# A nanobody against the strands of a lipoprotein

A glutamate projects from a strand of the target, a lipoprotein, placing a negative charge beside a run of leucine, threonine and aspartate side chains. The structures here are computed, and each binding outcome comes from assessing a modelled interface, with nothing measured.

Target sequence: MGKSNHYIYSIIFLILLVLTGCGKKYTITPDLLPTAHVNQEYRQLIQISGGQVVDKNAELTTDIPEDLGITVKPENDLSRYNIIEIKGKPKYEGTYSISIYADFFGGGNNEIKKTYTLKVEK

Starting nanobody: QLQLVESGGGLVQAGGSLRLSCTASGSSKAMGWFRQGPGKEREFVAYIFWSHGNTYYADSVKGRFTISRDNAKNTLYLQMNSLKSEDTAVYYCAAVGLGGINFSVWGKGTRVTVSS

Predicted starting complex, target first:
Amino acid sequence: MGKSNHYIYSIIFLILLVLTGCGKKYTITPDLLPTAHVNQEYRQLIQISGGQVVDKNAELTTDIPEDLGITVKPENDLSRYNIIEIKGKPKYEGTYSISIYADFFGGGNNEIKKTYTLKVEK
Amino acid sequence: QLQLVESGGGLVQAGGSLRLSCTASGSSKAMGWFRQGPGKEREFVAYIFWSHGNTYYADSVKGRFTISRDNAKNTLYLQMNSLKSEDTAVYYCAAVGLGGINFSVWGKGTRVTVSS
């Protein structure tokens, strides 16, 4: 095992580390929504990180009744579907779903697909 | 006004299969199935988004239930296989209207009873 063989294996190892470490990671947070409470103000942000969401492909749906007092929408025009706001003061108890699909500019076949549960308690 | 009509509910033995149908009177952004078991809150089962055909499933039904659509008939299907007593519920079809985010249109429901 000569000195030149050591440098060759070290270079190959470094190249492999760079290749394996250069991939993008797309994440969505939080993992779970905190519980909401009737007649108490609630605000939570869902954040999609690692790249820019392709807004025309994004999907955002919920079974929250429109009269509950909770809205689900993109937070603002700058972040669009990278930040989703859940906000309001719920009027009654229930358990609801919020579903999100996103893919990304330059992301290939990578996607985020997540369904949250929002629990509203007394 | 968009209306949803479910059919295909009934009594079935555990381990059996059943197919639910939901016919929509108009266009929607997404359609799905929700269920409410005895003494339980309504829960999400599965939904399909029209723009991409993306499907979403509750963990409790993954691998057993398949949601699908027939765009020409404006009809949503739920194929339920390997049924368990826990699947006993009233199953509701629901839709997200064009331009909306909320499931705001609901059918009257169809009853599924799974006997052991």

Numbering runs sequentially along each chain and follows no antibody scheme. The target's glutamate, Glu59, initially meets the binder's Phe49, His52 and Asn54, while binder residues 101 to 103, in the CDR3 loop, lie along target Thr62. Each mutant makes one swap in the current lead, the best binder so far.

## Around target Glu59 and Thr61

What does Val96Trp do to the binder, whose valine rests against target Thr61? Predicted binding is reduced, and no reliable bound arrangement emerges. Tryptophan is probably too bulky for this space.

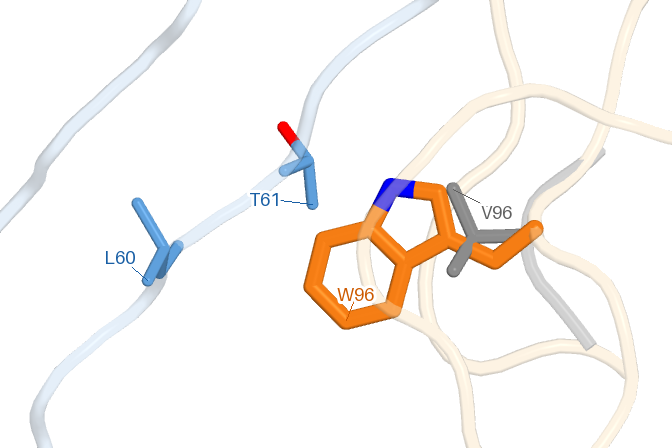
Val96Trp overlaid on the earlier pose, with the old side chain gray, the new one orange, and target Leu60 and Thr61 blue. These views use one predicted model apiece and draw its polar contacts as dashes; some don't hold up in repeat predictions, and the text doesn't count them.

How does Asn54Arg fare, replacing an asparagine that hydrogen-bonds to target Glu59 and touches Tyr101? Predicted binding is improved, and this mutant becomes the current lead. Arginine keeps the Tyr101 contact and forms a salt bridge with Glu59, so charge pairing is the likely benefit.

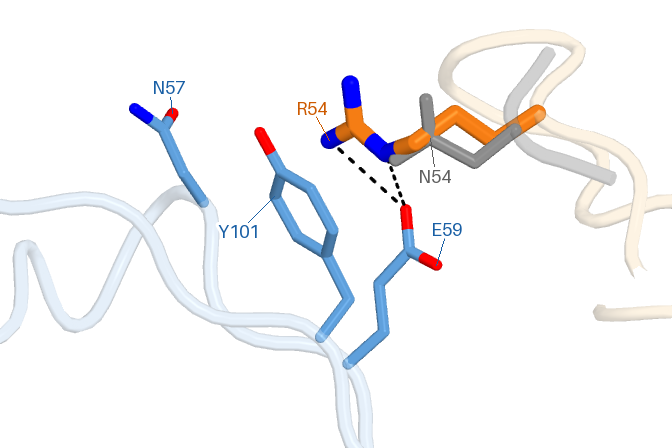
Asn54Arg with target Asn57, Glu59 and Tyr101.

What if Arg54Ser exchanges that arginine, which engages target Glu59 and Tyr101, for serine? Predicted binding is greatly reduced, with no dependable placement of the binder. Short, neutral serine presumably supplies neither the reach nor the charge.

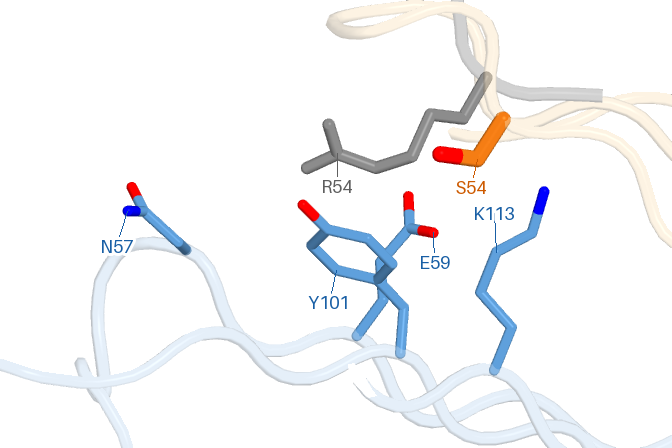
Arg54Ser with target Asn57, Glu59, Tyr101 and Lys113.

What comes of Phe49Arg, where the binder's ring lies against target Glu59 and Thr61? Predicted binding is improved, and the swap is kept. Arg49 forms a salt bridge with Glu59 and a hydrogen bond to Thr61. Elsewhere, binder Tyr47 gains a hydrogen bond to target Ser99, while binder Tyr56 loses one to Glu59. A positive group probably suits this acidic spot better than a nonpolar ring.

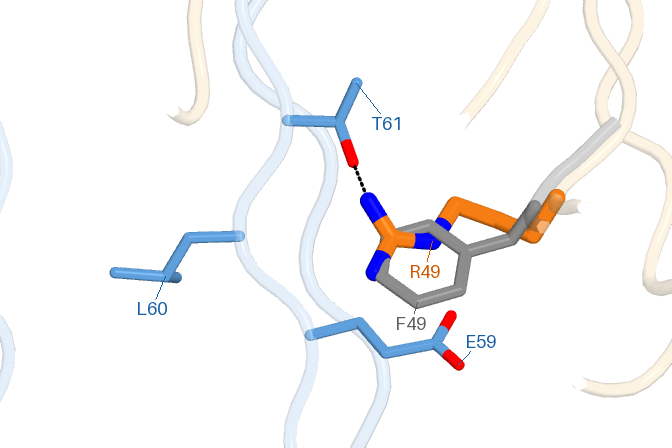
Phe49Arg with target Glu59, Leu60 and Thr61.

## The target's acidic loop and neighbouring strands

What happens with Asn102Pro, given that the asparagine touches target Thr62 and Glu66 and hydrogen-bonds to the Ile64 backbone? Predicted binding is sharply reduced, and the complex cannot be modelled with confidence. Proline cannot donate that hydrogen bond and may also distort the binder's loop.

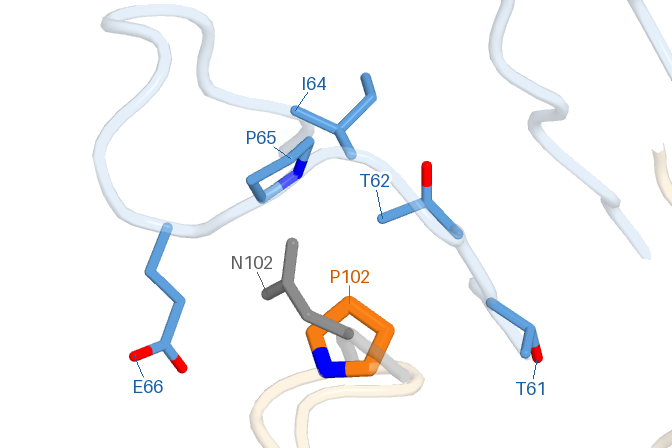
Asn102Pro overlaid on the earlier pose, near target Thr62, Ile64 and Glu66.

And Tyr56Ile, where the tyrosine leans on target Ser99 and Lys113? With predicted binding improved, this mutant takes over as the current lead. Isoleucine retains only the Lys113 contact, but binder Arg42 gains a salt bridge to target Asp63, and binder Glu41 and Phe44 settle against target Thr95 and Thr115, respectively. Binder Tyr47 leaves Ser99, and Arg49 loses its bond to Thr61. The smaller side chain may let the nanobody seat differently.

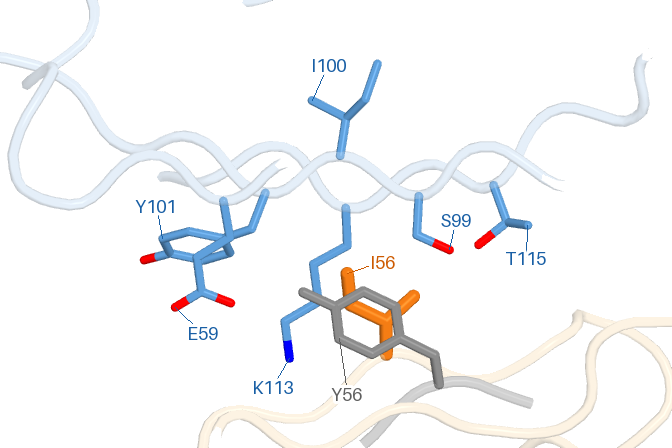
Tyr56Ile with target Ser99, Lys113 and Thr115.

How does His52Asn affect a position that hydrogen-bonds to target Glu59? Predicted binding is improved, so the swap carries forward. Asparagine only grazes Glu59, and the contacts do not explain the gain.

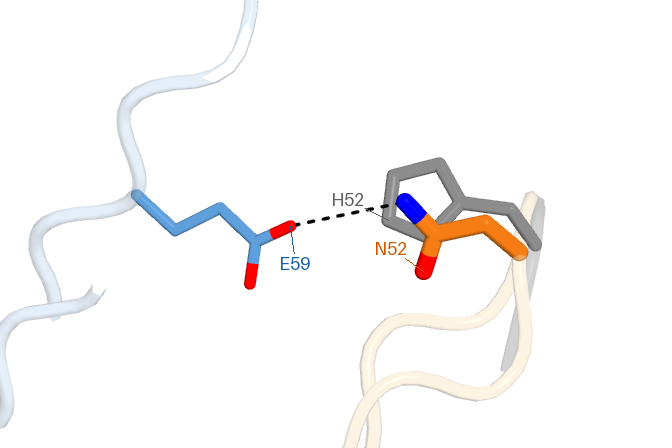
His52Asn beside target Glu59.

## Backbone contacts at target Thr62, Ile64 and Lys113

What follows from Ile101Tyr, when the isoleucine nestles against target Leu60, Thr62 and Val72 and pairs its backbone with Thr62? Predicted binding is reduced. Tyrosine keeps the backbone bond and Leu60, reaches target Lys73 and Pro74, and hydrogen-bonds to Tyr81. These additions apparently do not repay the lost packing against Thr62 and Val72.

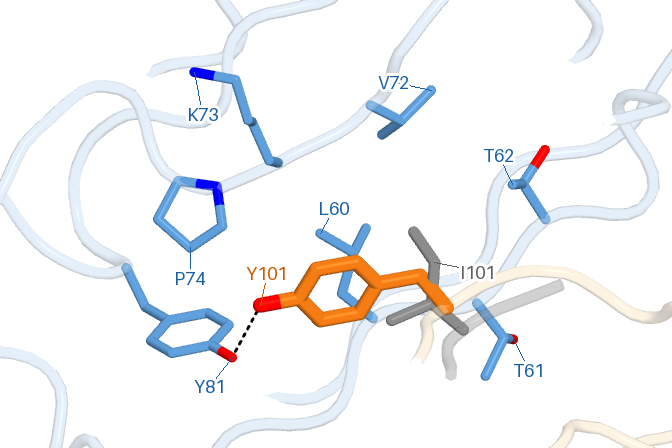
Ile101Tyr with target Leu60, Thr62, Val72, Lys73, Pro74 and Tyr81.

What about Thr55Tyr, at a residue whose backbone hydrogen-bonds to target Lys113? This mutant has reduced predicted binding. The backbone bond survives, binder Tyr47 touches target Ser99, and binder Arg54 gains a salt bridge to target Asp103, so the contacts leave the decline unexplained.

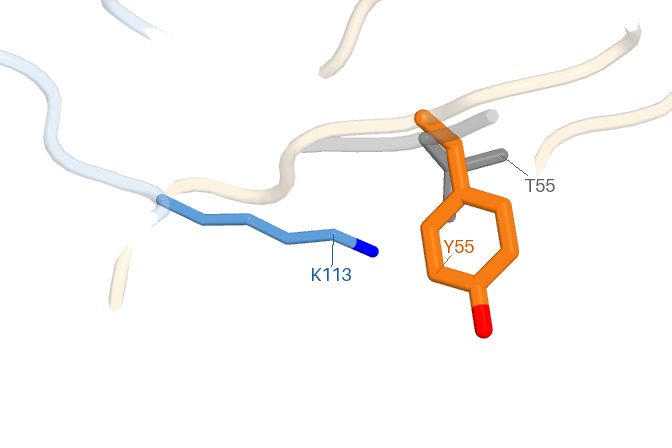
Thr55Tyr beside target Lys113.

How does Ile101Phe compare with the isoleucine lying against target Leu60, Thr62 and Val72? Predicted binding is reduced. Like tyrosine, phenylalanine holds the backbone bond but trades packing at Thr62 and Val72 for Lys73 and Pro74. The shared pattern suggests that the ring itself fits less well than a compact, branched side chain.

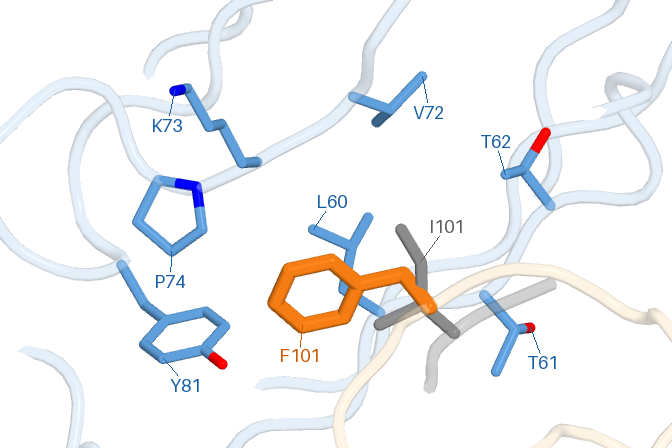
Ile101Phe with target Leu60, Thr62, Val72, Lys73 and Pro74.

What is the effect of Asn102Asp, where the amide bonds to the target's Ile64 backbone and touches Glu66? Predicted binding is greatly reduced. Aspartate makes little contact with Thr62, Ile64 or Glu66, and binder Glu41 loses its salt bridge to target Lys119. A carboxylate cannot donate a hydrogen bond and is probably repelled by this acidic loop.

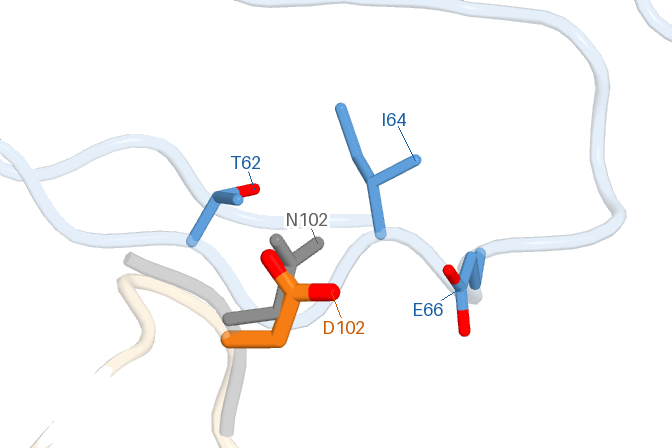
Asn102Asp with target Thr62, Ile64 and Glu66.

## Across the target from Tyr101 to Asp63

Where does Arg54Met leave the binder, whose arginine pairs with target Glu59 and both touches and hydrogen-bonds to Tyr101? Predicted binding is strongly reduced. Methionine still lies against both residues but makes neither polar bond, suggesting that a long side chain alone is not enough.

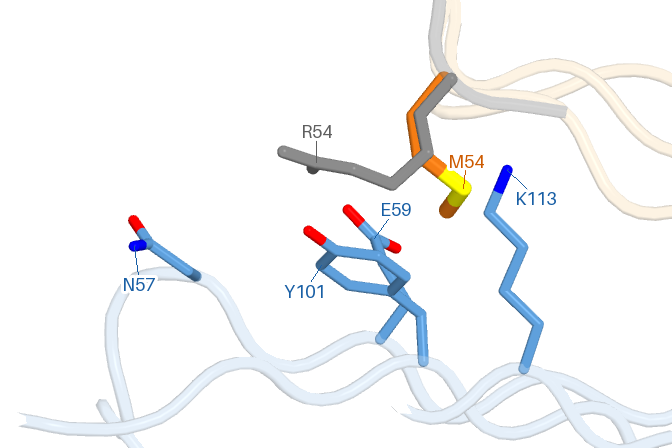
Arg54Met with target Asn57, Glu59, Tyr101 and Lys113.

What does Ile56Phe do at the binder's contact with target Lys113? Predicted binding is essentially unchanged, and the current lead keeps isoleucine. The ring adds contacts with target Ser99 and Ile100, but among other shifts, binder Arg42 loses its salt bridge to target Asp63. Gains and losses may cancel.

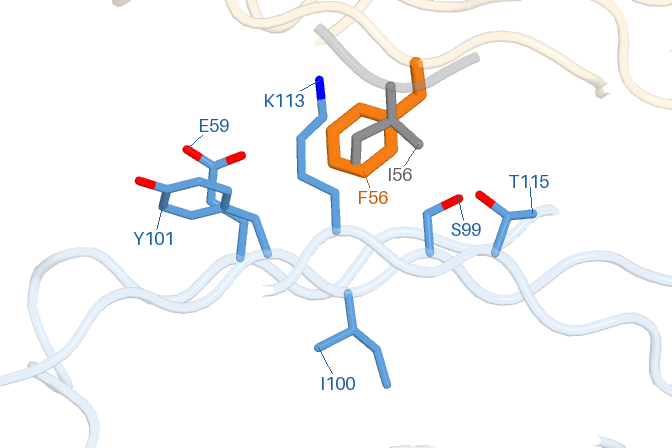
Ile56Phe with target Ser99, Ile100 and Lys113.

How does Phe103Leu turn out, where the ring rests on target Asp63 and the backbone pairs with Thr62? Predicted binding is sharply reduced. Leucine keeps the backbone bond and touches target Thr61, Thr62 and Asp63, yet binder Val96 parts from Thr61 and binder Glu41 loses its bond to the target's Thr95 backbone. The ring may help position the wider interface.

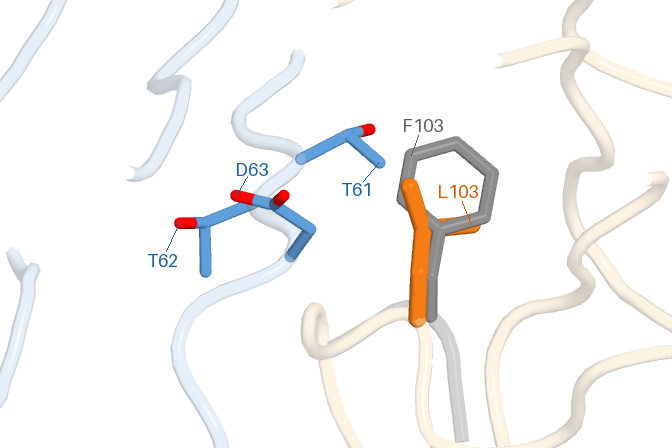
Phe103Leu with target Thr61, Thr62 and Asp63.

What if Arg49Phe puts the original ring in place of the arginine paired with target Glu59? The result is greatly reduced predicted binding. Phenylalanine touches Glu59 and Thr61 without a salt bridge, and binder Tyr47 loses its hydrogen bond to Glu59. This supports charge pairing as the reason arginine is favored here.

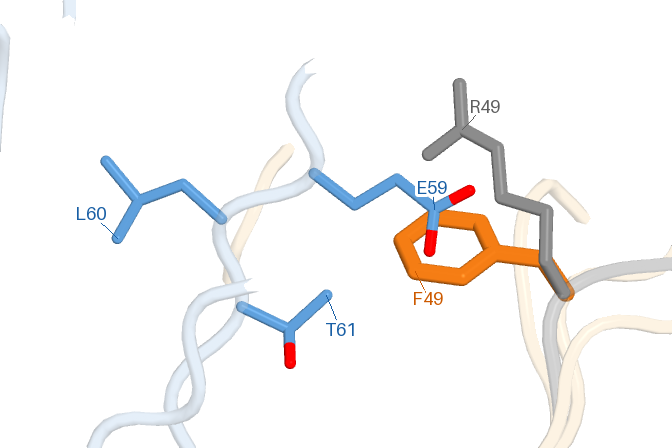
Arg49Phe with target Glu59, Leu60 and Thr61.

What happens when Phe103Gln replaces the ring on target Asp63 with an amide? Predicted binding is heavily reduced, and no convincing complex is modelled. A flexible, polar side chain probably cannot stand in for the ring's broad packing surface.

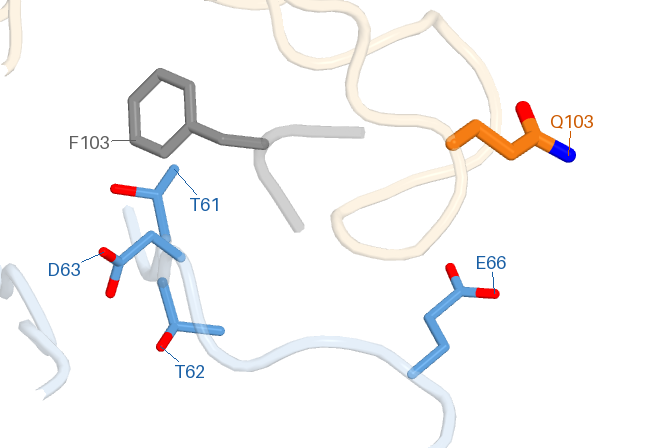
Phe103Gln overlaid on the earlier pose, near target Thr61, Thr62, Asp63 and Glu66.

How does Arg54Lys fare, offering a different positive group where arginine bonds to target Glu59 and Tyr101? Predicted binding is greatly reduced. Lysine preserves the Tyr101 contacts but pairs with target Glu111 instead of Glu59. Where the charge lands seems to matter, and arginine's longer, forked side chain may be what spans Glu59 and Tyr101.

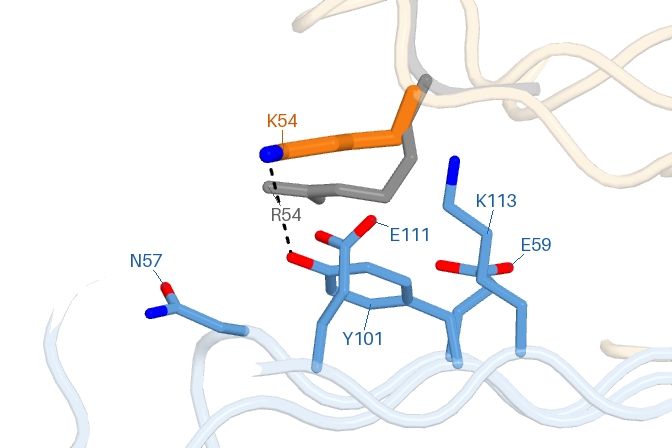
Arg54Lys with target Glu59, Tyr101 and Glu111.

And Phe103Asn, at the phenylalanine lying along target Thr62 and Asp63? Predicted binding is strongly reduced, and the binder's placement is uncertain. Together with leucine and glutamine, this points to a need for the ring's size and shape.

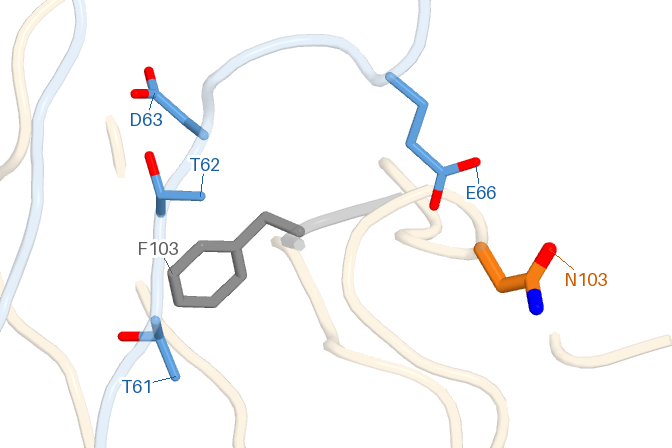
Phe103Asn overlaid on the earlier pose, near target Thr61, Thr62, Asp63 and Glu66.

## The whole interface

The best design combines Phe49Arg, His52Asn, Asn54Arg and Tyr56Ile. Its predicted binding is greatly improved over the start, and its interface is modelled with confidence.

Final nanobody: QLQLVESGGGLVQAGGSLRLSCTASGSSKAMGWFRQGPGKEREFVAYIRWSNGRTIYADSVKGRFTISRDNAKNTLYLQMNSLKSEDTAVYYCAAVGLGGINFSVWGKGTRVTVSS

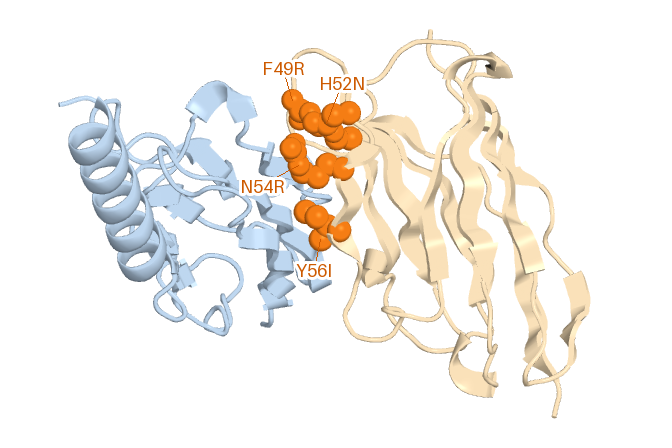
The final complex, with the target pale blue, the binder pale orange and side chains that differ from the start as orange spheres.

What does this target want from a binder? The predictions favor arginines at binder positions 49 and 54, both paired with target Glu59, with Arg54 also engaging Tyr101. In CDR3 they favor backbone pairing with target Thr62, supported by a branched, nonpolar Ile101 against Leu60 and Val72, a neutral hydrogen-bond donor in Asn102 at the target's Ile64 backbone, and an aromatic Phe103 over target Asp63. Binder position 56 accepts isoleucine or phenylalanine, and position 52 prefers asparagine to histidine for reasons that remain unclear.

In the binder, the predictions argue against large rings at 55, 96 and 101, proline or a negative charge at 102, and smaller, nonaromatic side chains at 103. They also disfavor giving up either arginine, even for lysine at position 54.